Biochemist: The target is a TPM domain-containing protein from Alcaligenaceae, possibly a single domain of it, and the binder is a nanobody.

Target sequence: MAGNKLINSLGITQLSGVLIKRKYFNDRAVAELESYIRESETKHKAELVVAIETLPPSGQTLSQERALEVFGRLRVWDTPLNSGVLLYINLSVRTIEIIADRGIEVSNASWQSVCSGISTHFAQKQYMIGLKKGIEEITELLAENHMEDIENPEENRLSNKPHFL

Starting nanobody: EVQLQESGGGLVQAGGSLRLSCAASGRTSRISSYGWFRQAPGKEREFVAEIFLRLGSTYYADSVKGRFTISRDNAKNTVYLQMNSLKPEDTAVYYCAASDLYSGPYIYWGQGTQVTVSS

Folding the sequences together gives this model.
């Protein structure tokens, strides 16, 4: 579902994302999401970063282009094995992007499948269920491709907290 | 190919219980999750519950949480939906669906089983 977005006026879209965040992403939901990210990283050598943006992309910025900017800004590239993975979500336009660094051997088709699954739940306003499913599917893809974290005694370099932009 | 067959639907009075079954056959080794969806007349199909096979995680729609339980029997390749405290608004055709990590979410569907809850 990468690149597919709901076109809205800035004012209406802006309000929609803020309301979704307020209703579905309270402190308890955010803590639960962080726990899922942390548990995910015990099962693979990748570092998973989740970024959730409430405002629409400025101008004519494509969702994938914005996701790449966020990847850079959150330093998802800064891992010893080039093993950062970003799950980027824009709540206002309901776009989902996954950006994986060079060390990750998972196909774009697999990432698009994860994004489509998340989009299915977002269409029914099931935001937390969709995110948890997405994190679980990312975890399975990473673990199946021999990214299990069985020899890494060091803490990961990237935050396990979801980033609200 | 994967084939899904639902069973266990029927007529039940409000407050009652039903257990739906979904038998999976074919090439099930790549299935990542099984889910239940439902569709009432004139409404869009909606998510009910899902179970992920590797971790065993379960997820429920808010409207059924606490009343419905999804479970599976790996030996029989069967997924169950235990529906308790049924309400007339639970009346719908219930569909079993399966996801494959590489081919996509909810790419296999059963034919559905009718559940009718009388008041």
């Amino acid at each position: 579902m990468a690149g597919n977005k709901l076109i809205n006026s800035l004012g209406i879209t802006q309000l929609s994302g803020v309301l979704i965040k307020r209703k579905y992403f309270n402190d308890r939901a955010v803590a639960e999401l962080e726990s899922y990210i942390r548990e995910s990283e015990t099962k693979h050598k990748a570092e998973l970063v989740v970024a959730i943006e409430t405002l629409p992309p400025s101008g004519q910025t494509l969702s994938q282009e914005r996701a790449l900017e966020v990847f850079g800004r959150l330093r998802v590239w800064d891992t010893p094995l080039n093993s950062g993975v970003l799950l980027y979500i824009n709540l206002s336009v309901r776009t989902i992007e996954i950006i994986a660094d060079r060390g990750i051997e998972v196909s774009n088709a697999s990432w698009q499948s994860v994004c489509s699954g998340i989009s299915t739940h977002f269409a029914q306003k099931q935001y937390m269920i969709g995110l948890k499913k997405g994190i679980e599917e990312i975890t399975e893809l990473l673990a199946e491709n021999h990214m299990e974290d069985i020899e890494n005694p060091e803490e990961n370099r990237l935050s396990n907290k979801p980033h609200f932009l | 190919e994967v084939q899904l067959q639902e069973s266990g639907g029927g007529l039940v009075q409000a407050g009652g219980s039903l257990r739906l079954s979904c038998a999976a056959s074919g090439r099930t080794s790549r299935i990542s999750s099984y889910g239940w969806f439902r569709q009432a007349p004139g409404k869009e199909r909606e998510f009910v519950a899902e179970i992920f096979l590797r971790l065993g995680s379960t997820y429920y729609a808010d409207s059924v949480k606490g009343r419905f339980t999804i479970s599976r029997d790996n030996a029989k390749n069967t997924v169950y939906l235990q529906m308790n405290s049924l309400k007339p608004e639970d009346t719908a055709v219930y569909y079993c669906a399966a996801s494959d990590l590489y081919s996509g979410p909810y790419i296999y569907w059963g034919q559905g089983t009718q559940v009718t809850v009388s008041s």

How does the starting design sit?

Structural biologist: All structures and binding effects here are inferred by computation, not observed. Numbering runs sequentially along each chain, with no antibody scheme. The nanobody lies against a target helix carrying K133, E136, E137, E140 and E144. In its CDR2, E50 forms a salt bridge with target K133, while F52, R54, L55, S57 and Y59 gather around E136. In CDR3, L101 and Y102 meet the helix near L141, and P105 and Y106 cover the target's S113 to H121 stretch. Framework F47 rests against target H121, Q126 and I129.

Biochemist: With that as the reference, take E50K/L55I/P105T. Binder E50 pairs with target K133, L55 touches E136, and P105 lies against S113, S116 and G117. What happens?

Structural biologist: Predicted binding is far weaker, and no reliable pose emerges. Replacing a salt bridge with two facing lysines is a plausible cause, though the other changes may contribute.

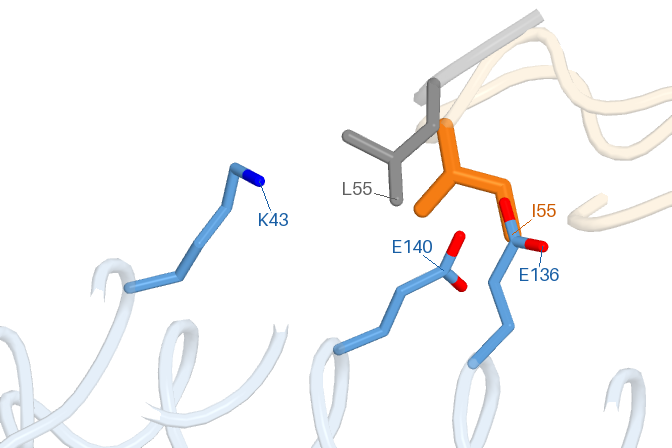
L55I overlaid on the reference pose near target K43, E136 and E140, with the old side chain gray, the new one orange and target residues blue. Throughout, dashed lines are the polar contacts of just the one model drawn; the text follows the consensus of the predictions, so the two can differ.

Biochemist: What about R54Q/Y59R? R54 leans on target E140, while Y59 hydrogen-bonds to Y36 and contacts I129 and K132.

Structural biologist: This mutant is predicted to destabilize the complex severely, leaving its placement uncertain. It probably suffers from removing a positive charge near glutamates and adding one near a lysine.

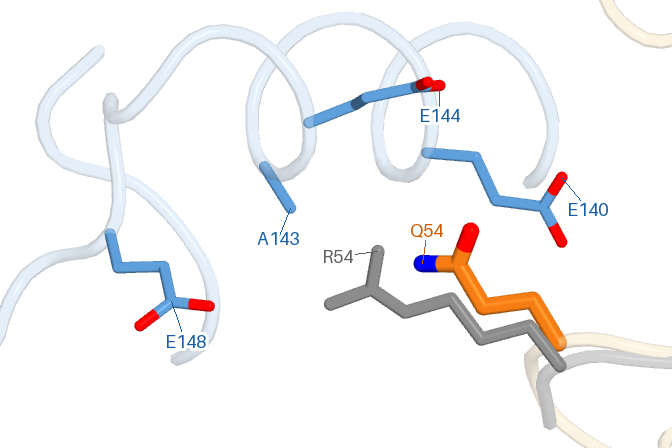
R54Q overlaid on the reference pose, with target E140, A143, E144 and E148.

Biochemist: And F52S/G104P/P105N? F52 rests on target K133 and E136, G104 grazes S113, and P105 sits beside S116 and G117.

Structural biologist: Predicted affinity is much lower, with no trustworthy pose. Serine cannot cover the surface a phenyl ring does, and moving the proline may reshape CDR3.

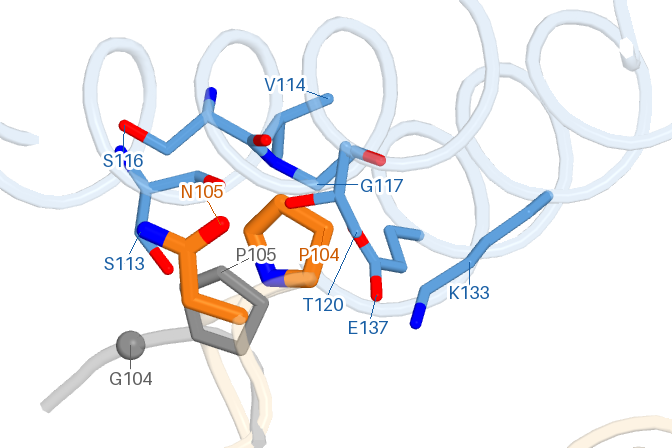
P105N and G104P overlaid on the reference pose, with target residues including S113, S116 and G117.

Biochemist: How does Y59G/S99R/Y102K fare? Y59 bonds to target Y36, S99 brushes K133, and Y102 contacts L141 and hydrogen-bonds to E144.

Structural biologist: It is predicted to diminish binding. The new contacts are unclear, but two rings are gone, and glycine leaves nothing to fill the space between target Y36, I129 and K132.

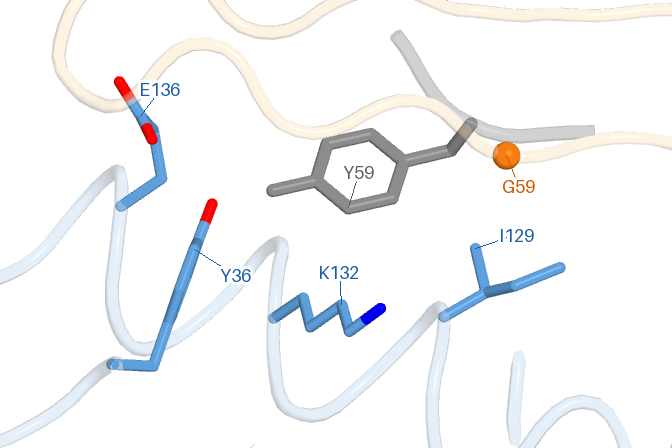
Y59G with target Y36, I129, K132 and E136.

Biochemist: Consider L55R/Y59V/Y106W. L55 meets target E136, Y59 reaches Y36, and Y106 lies on T120 and hydrogen-bonds to H121.

Structural biologist: The combination is predicted to be very damaging, and no convincing arrangement appears. Valine lacks tyrosine's reach and hydroxyl, while the other two changes add bulk that may not fit.

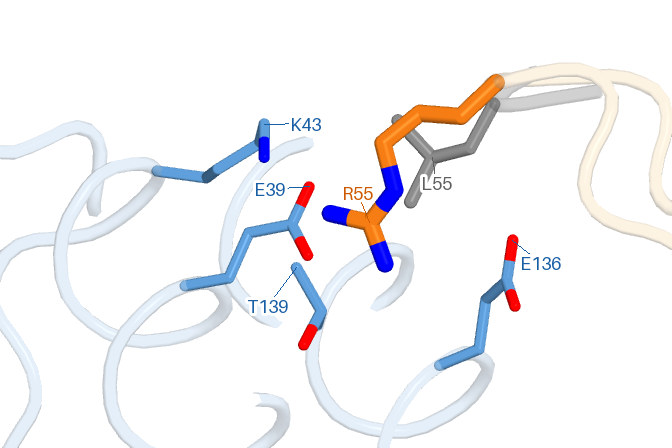
L55R overlaid on the reference pose, with target E39, K43, E136 and T139.

Biochemist: What of F52E/R54E/Y106W? F52 covers target K133 and E136, R54 touches E140, and Y106 bonds to H121.

Structural biologist: Predicted binding is much weaker, without a dependable pose. Two new carboxylates would face a helix rich in glutamates, so repulsion is a likely factor.

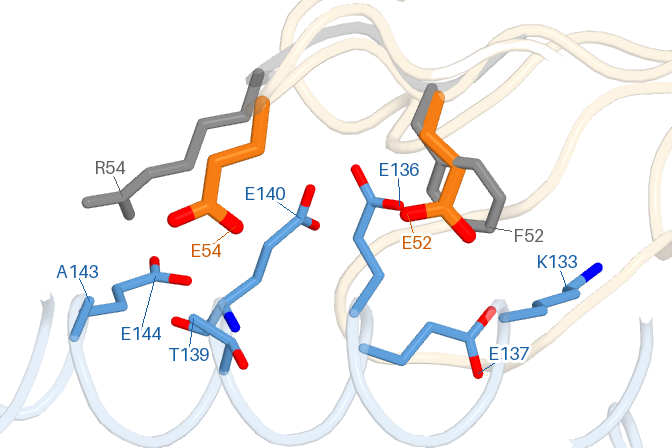
R54E and F52E overlaid on the reference pose, with target residues including E136, E137 and E140.

Biochemist: Now S57G/S103F/I107L. S57 hydrogen-bonds to target E136, S103 grazes S113, and I107 has no lasting contact.

Structural biologist: This is predicted to stabilize the complex and becomes the reference. G57 bonds to E136 through its backbone, while F103 and L107 offer the target little. Binder L55 gains a backbone bond to E136, and R54 gains contact with T139 and a salt bridge to E144, which Y102 lets go. Glycine may let CDR2 settle closer, but its effect is not isolated.

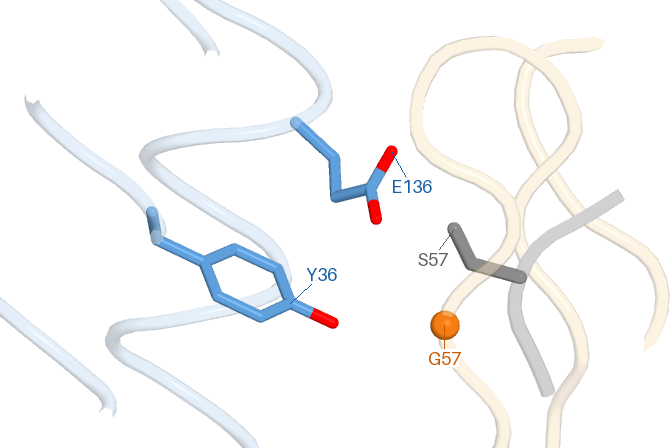
S57G with target Y36 and E136.

Biochemist: On that background, what does L55S/P105T/Y106F do? L55 now touches target Y36, K43 and E136, P105 meets S116 and G117, and Y106 still bonds to H121.

Structural biologist: It is predicted to diminish binding sharply, and the pose is unresolved. Serine probably leaves the leucine's niche underfilled, and phenylalanine has no hydroxyl for H121.

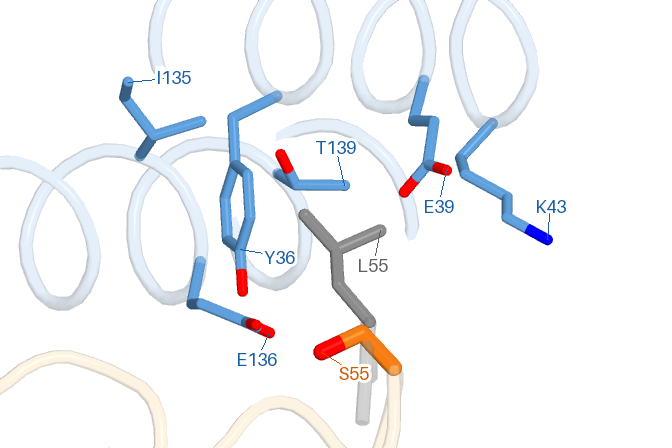
L55S overlaid on the reference pose, with target residues including Y36, K43 and E136.

Biochemist: And F52D/Y106G? The old rings lie against target K133 and E136, and against T120 and H121, respectively.

Structural biologist: Predicted affinity is far lower, with no credible placement. Both rings vanish, and aspartate may also be repelled by E136.

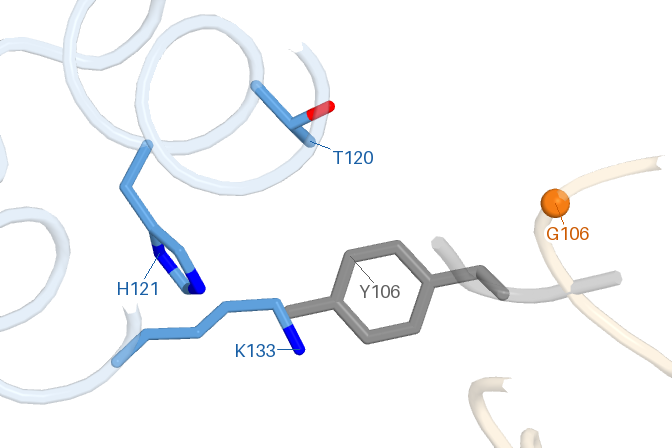
Y106G overlaid on the reference pose, with target T120, H121 and K133.

Biochemist: Take R54S/L55F/Y106E. R54 contacts target T139 and E140 and pairs with E144, L55 sits by Y36 and K43, and Y106 meets T120 and H121.

Structural biologist: These changes are predicted to destabilize the complex greatly, and no firm pose results. Serine cannot make the salt bridge, and a rigid phenyl ring may fit poorly in leucine's place.

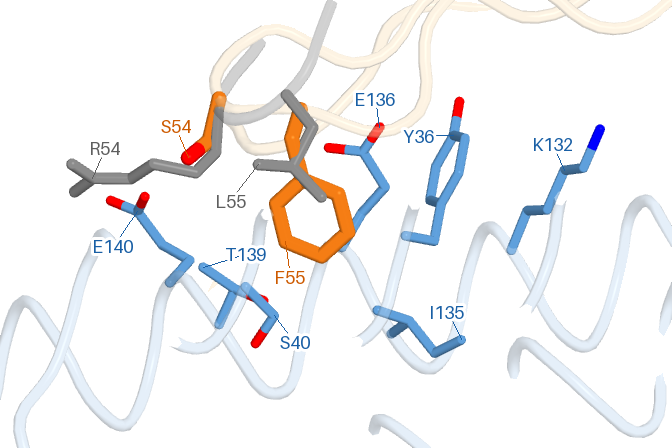
L55F and R54S overlaid on the reference pose, with target residues including Y36, E136 and E140.

Biochemist: What about F52S/R54S? Between them, the old side chains span the target helix from K133 to E144.

Structural biologist: The pair is predicted to be highly damaging, with the binding geometry left uncertain. With CDR3 unchanged, this suggests that at least one of these large CDR2 side chains matters greatly.

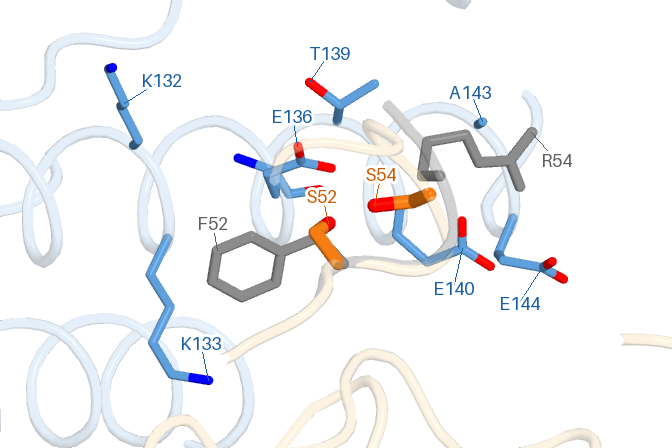
R54S and F52S overlaid on the reference pose, with target residues including K133, E136, E140 and E144.

Biochemist: How about S33R/D100R? S33, in CDR1, hydrogen-bonds to target K133, and D100 brushes S113.

Structural biologist: Predicted affinity is higher, so this becomes the reference. The pose shifts, and binder L55 adds contacts with target E39, S40 and I135. Binder F47 and E50 lose H121, and S32 loses its bond to E137. The new residues' own contacts don't explain the gain: R33 sits near the like-charged K133, and R100 has no steady partner. Extra positive charge may suit this largely acidic face.

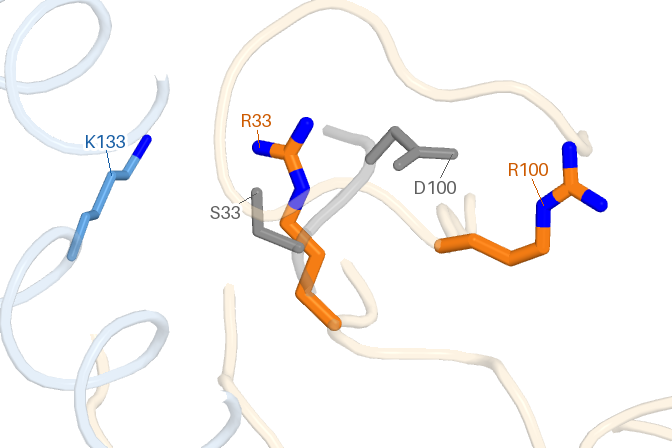
S33R and D100R, with target K133.

Biochemist: Next is S99E/Y102G/Y106A. In this pose Y102 lies against target E136, E137 and E140 and hydrogen-bonds to E140, while S99 and Y106 have no persistent contacts.

Structural biologist: The mutant is predicted to boost binding and takes over as the reference. The pose moves again. G102 makes a backbone bond to target E144, while E99 and A106 remain without steady partners. Binder R33 gains a salt bridge to E137, S32 meets E140, and F52 trades K133 for E137. The backbone bonds from L55 to E136 and G57 to Y36 are lost. Removing bulk from CDR3 may let the other loops reseat, though no single change can be credited.

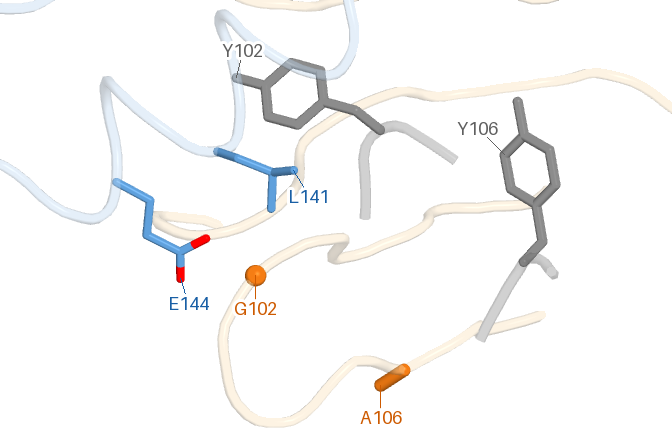
Y102G and Y106A, with the previous binder overlaid on the new pose and target L141 and E144 drawn.

Biochemist: What does R33Y/G57N/Y59K do? R33 pairs with target E137 near K133, G57 bonds to E136, and Y59 bonds to Y36 and E136 while lying along K132 and K133.

Structural biologist: Predicted binding is far weaker, and the nanobody has no well-defined position. The salt bridge is removed, asparagine may crowd a close backbone approach, and K59 would face two target lysines.

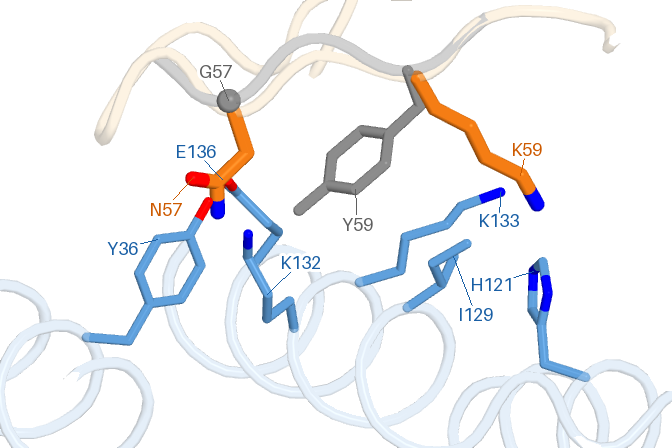
Y59K and G57N overlaid on the reference pose, with target residues including Y36, K132, K133 and E136.

Biochemist: And R54K/L55R? R54 touches target K43, T139 and A143 and holds E140 by a salt bridge and a backbone bond. L55 nestles among Y36, E39, S40, K43, I135, E136 and T139.

Structural biologist: They are predicted to diminish binding drastically, with no reliable pose. Lysine keeps the charge at 54, so I suspect the long, charged arginine in the leucine's pocket, although arginine's shape at 54 could also matter.

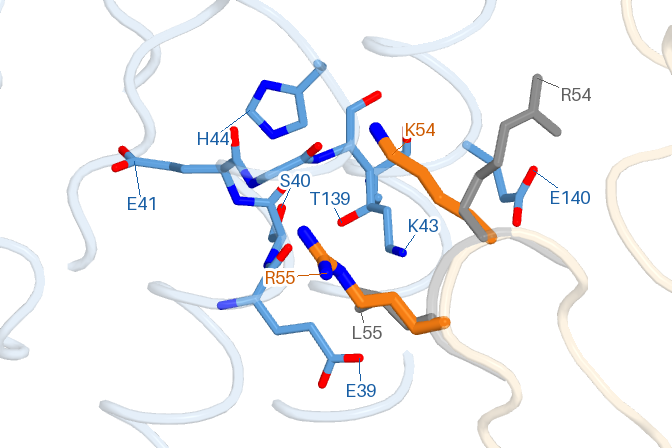
L55R and R54K overlaid on the reference pose, with target residues including E39, S40, K43 and E140.

Biochemist: Consider E50D/L55N/L101V. E50 still pairs with target K133, L55 fills that pocket, and L101 rests on E137.

Structural biologist: Predicted affinity is much lower, and the placement is doubtful. Asparagine is close to leucine in size but polar, so it probably suits the pocket poorly. Aspartate and valine may fall short of their partners.

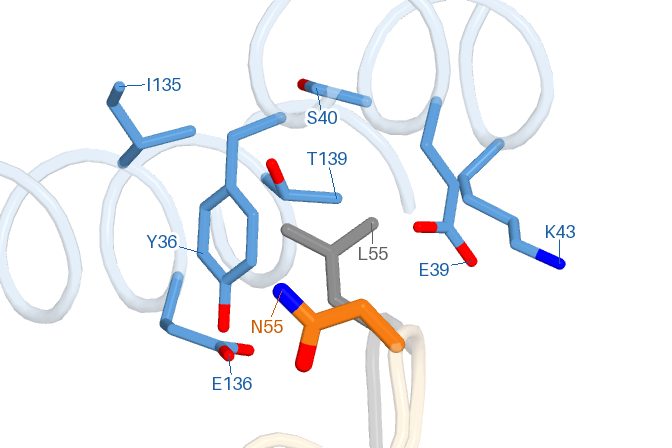
L55N overlaid on the reference pose, with target residues including Y36, K43, I135 and T139.

Biochemist: What about G56K/G57P/R100G? G56 grazes target E136, G57 bonds to it through the backbone, and R100 brushes E144.

Structural biologist: This is predicted to destabilize the complex severely, and no clear pose forms. Proline has no backbone NH to donate, and replacing both glycines may distort the CDR2 turn.

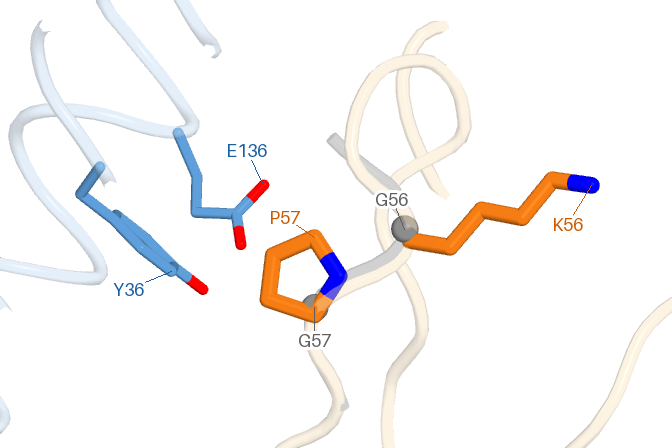
G57P and G56K overlaid on the reference pose, with target Y36 and E136.

Biochemist: And R54L/L101S/G102Y? R54 holds target E140, L101 touches E137, and G102 bonds to E144 through its backbone.

Structural biologist: Predicted binding is weaker, so the reference stands. L54 still touches K43, T139 and E140 but cannot form the salt bridge, and neighboring L53 loses its backbone bond to E140. S101 has no steady contact, and Y102 leans on E144 without the backbone bond. Some earlier contacts return, including F52 with K133, but they apparently do not make up for the lost polar bonds.

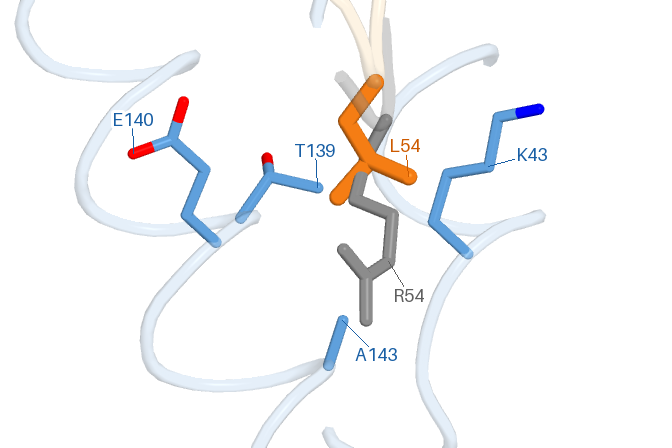
R54L with target K43, T139, E140 and A143.

Biochemist: Which design comes out best overall?

Structural biologist: The one carrying S33R/S57G/S99E/D100R/Y102G/S103F/Y106A/I107L. Its predicted binding is far stronger than the starting design's, and its interface is modelled with confidence.

Final nanobody: EVQLQESGGGLVQAGGSLRLSCAASGRTSRISRYGWFRQAPGKEREFVAEIFLRLGGTYYADSVKGRFTISRDNAKNTVYLQMNSLKPEDTAVYYCAAERLGFGPALYWGQGTQVTVSS

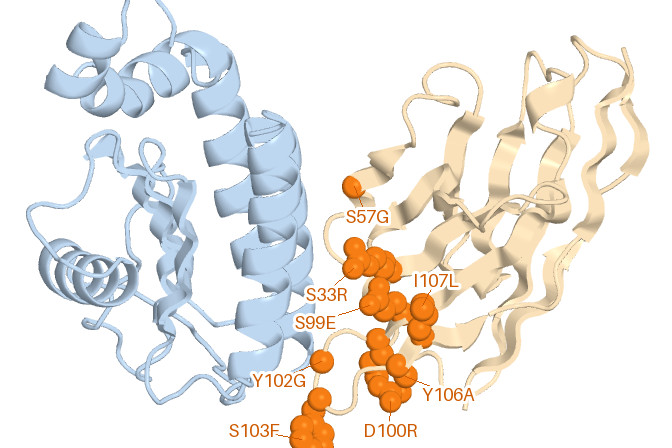
The whole final complex, with the target pale blue, the binder pale orange and side chains that differ from the start as orange spheres.

Biochemist: So what does this target want from a binder?

Structural biologist: The predictions favor an interface led by CDR2, although changes always came in groups, so individual roles are inferred. Binder position 55 calls for a leucine, tucked between the target helices bearing Y36 to K43 and I135 to T139. Aromatic rings suit 52 and 59, with F52 against E136 and E137, and Y59 bonding to Y36 and E136. Arginines at 30, 33 and 54 pair with target E144, E137 and E140, respectively, while binder E50 answers K133. Glycines at 57 and 102 let the backbone bond to E136 and E144. In the final pose, CDR3 does without its tyrosines at 102 and 106.

The predictions argue against acidic or small residues at 52 and 54, positive charge at 50 or 59 beside the target's lysines, and proline at 57. They also favor leaving L55 alone, since every mutant that replaced it, even with isoleucine, has far lower predicted affinity.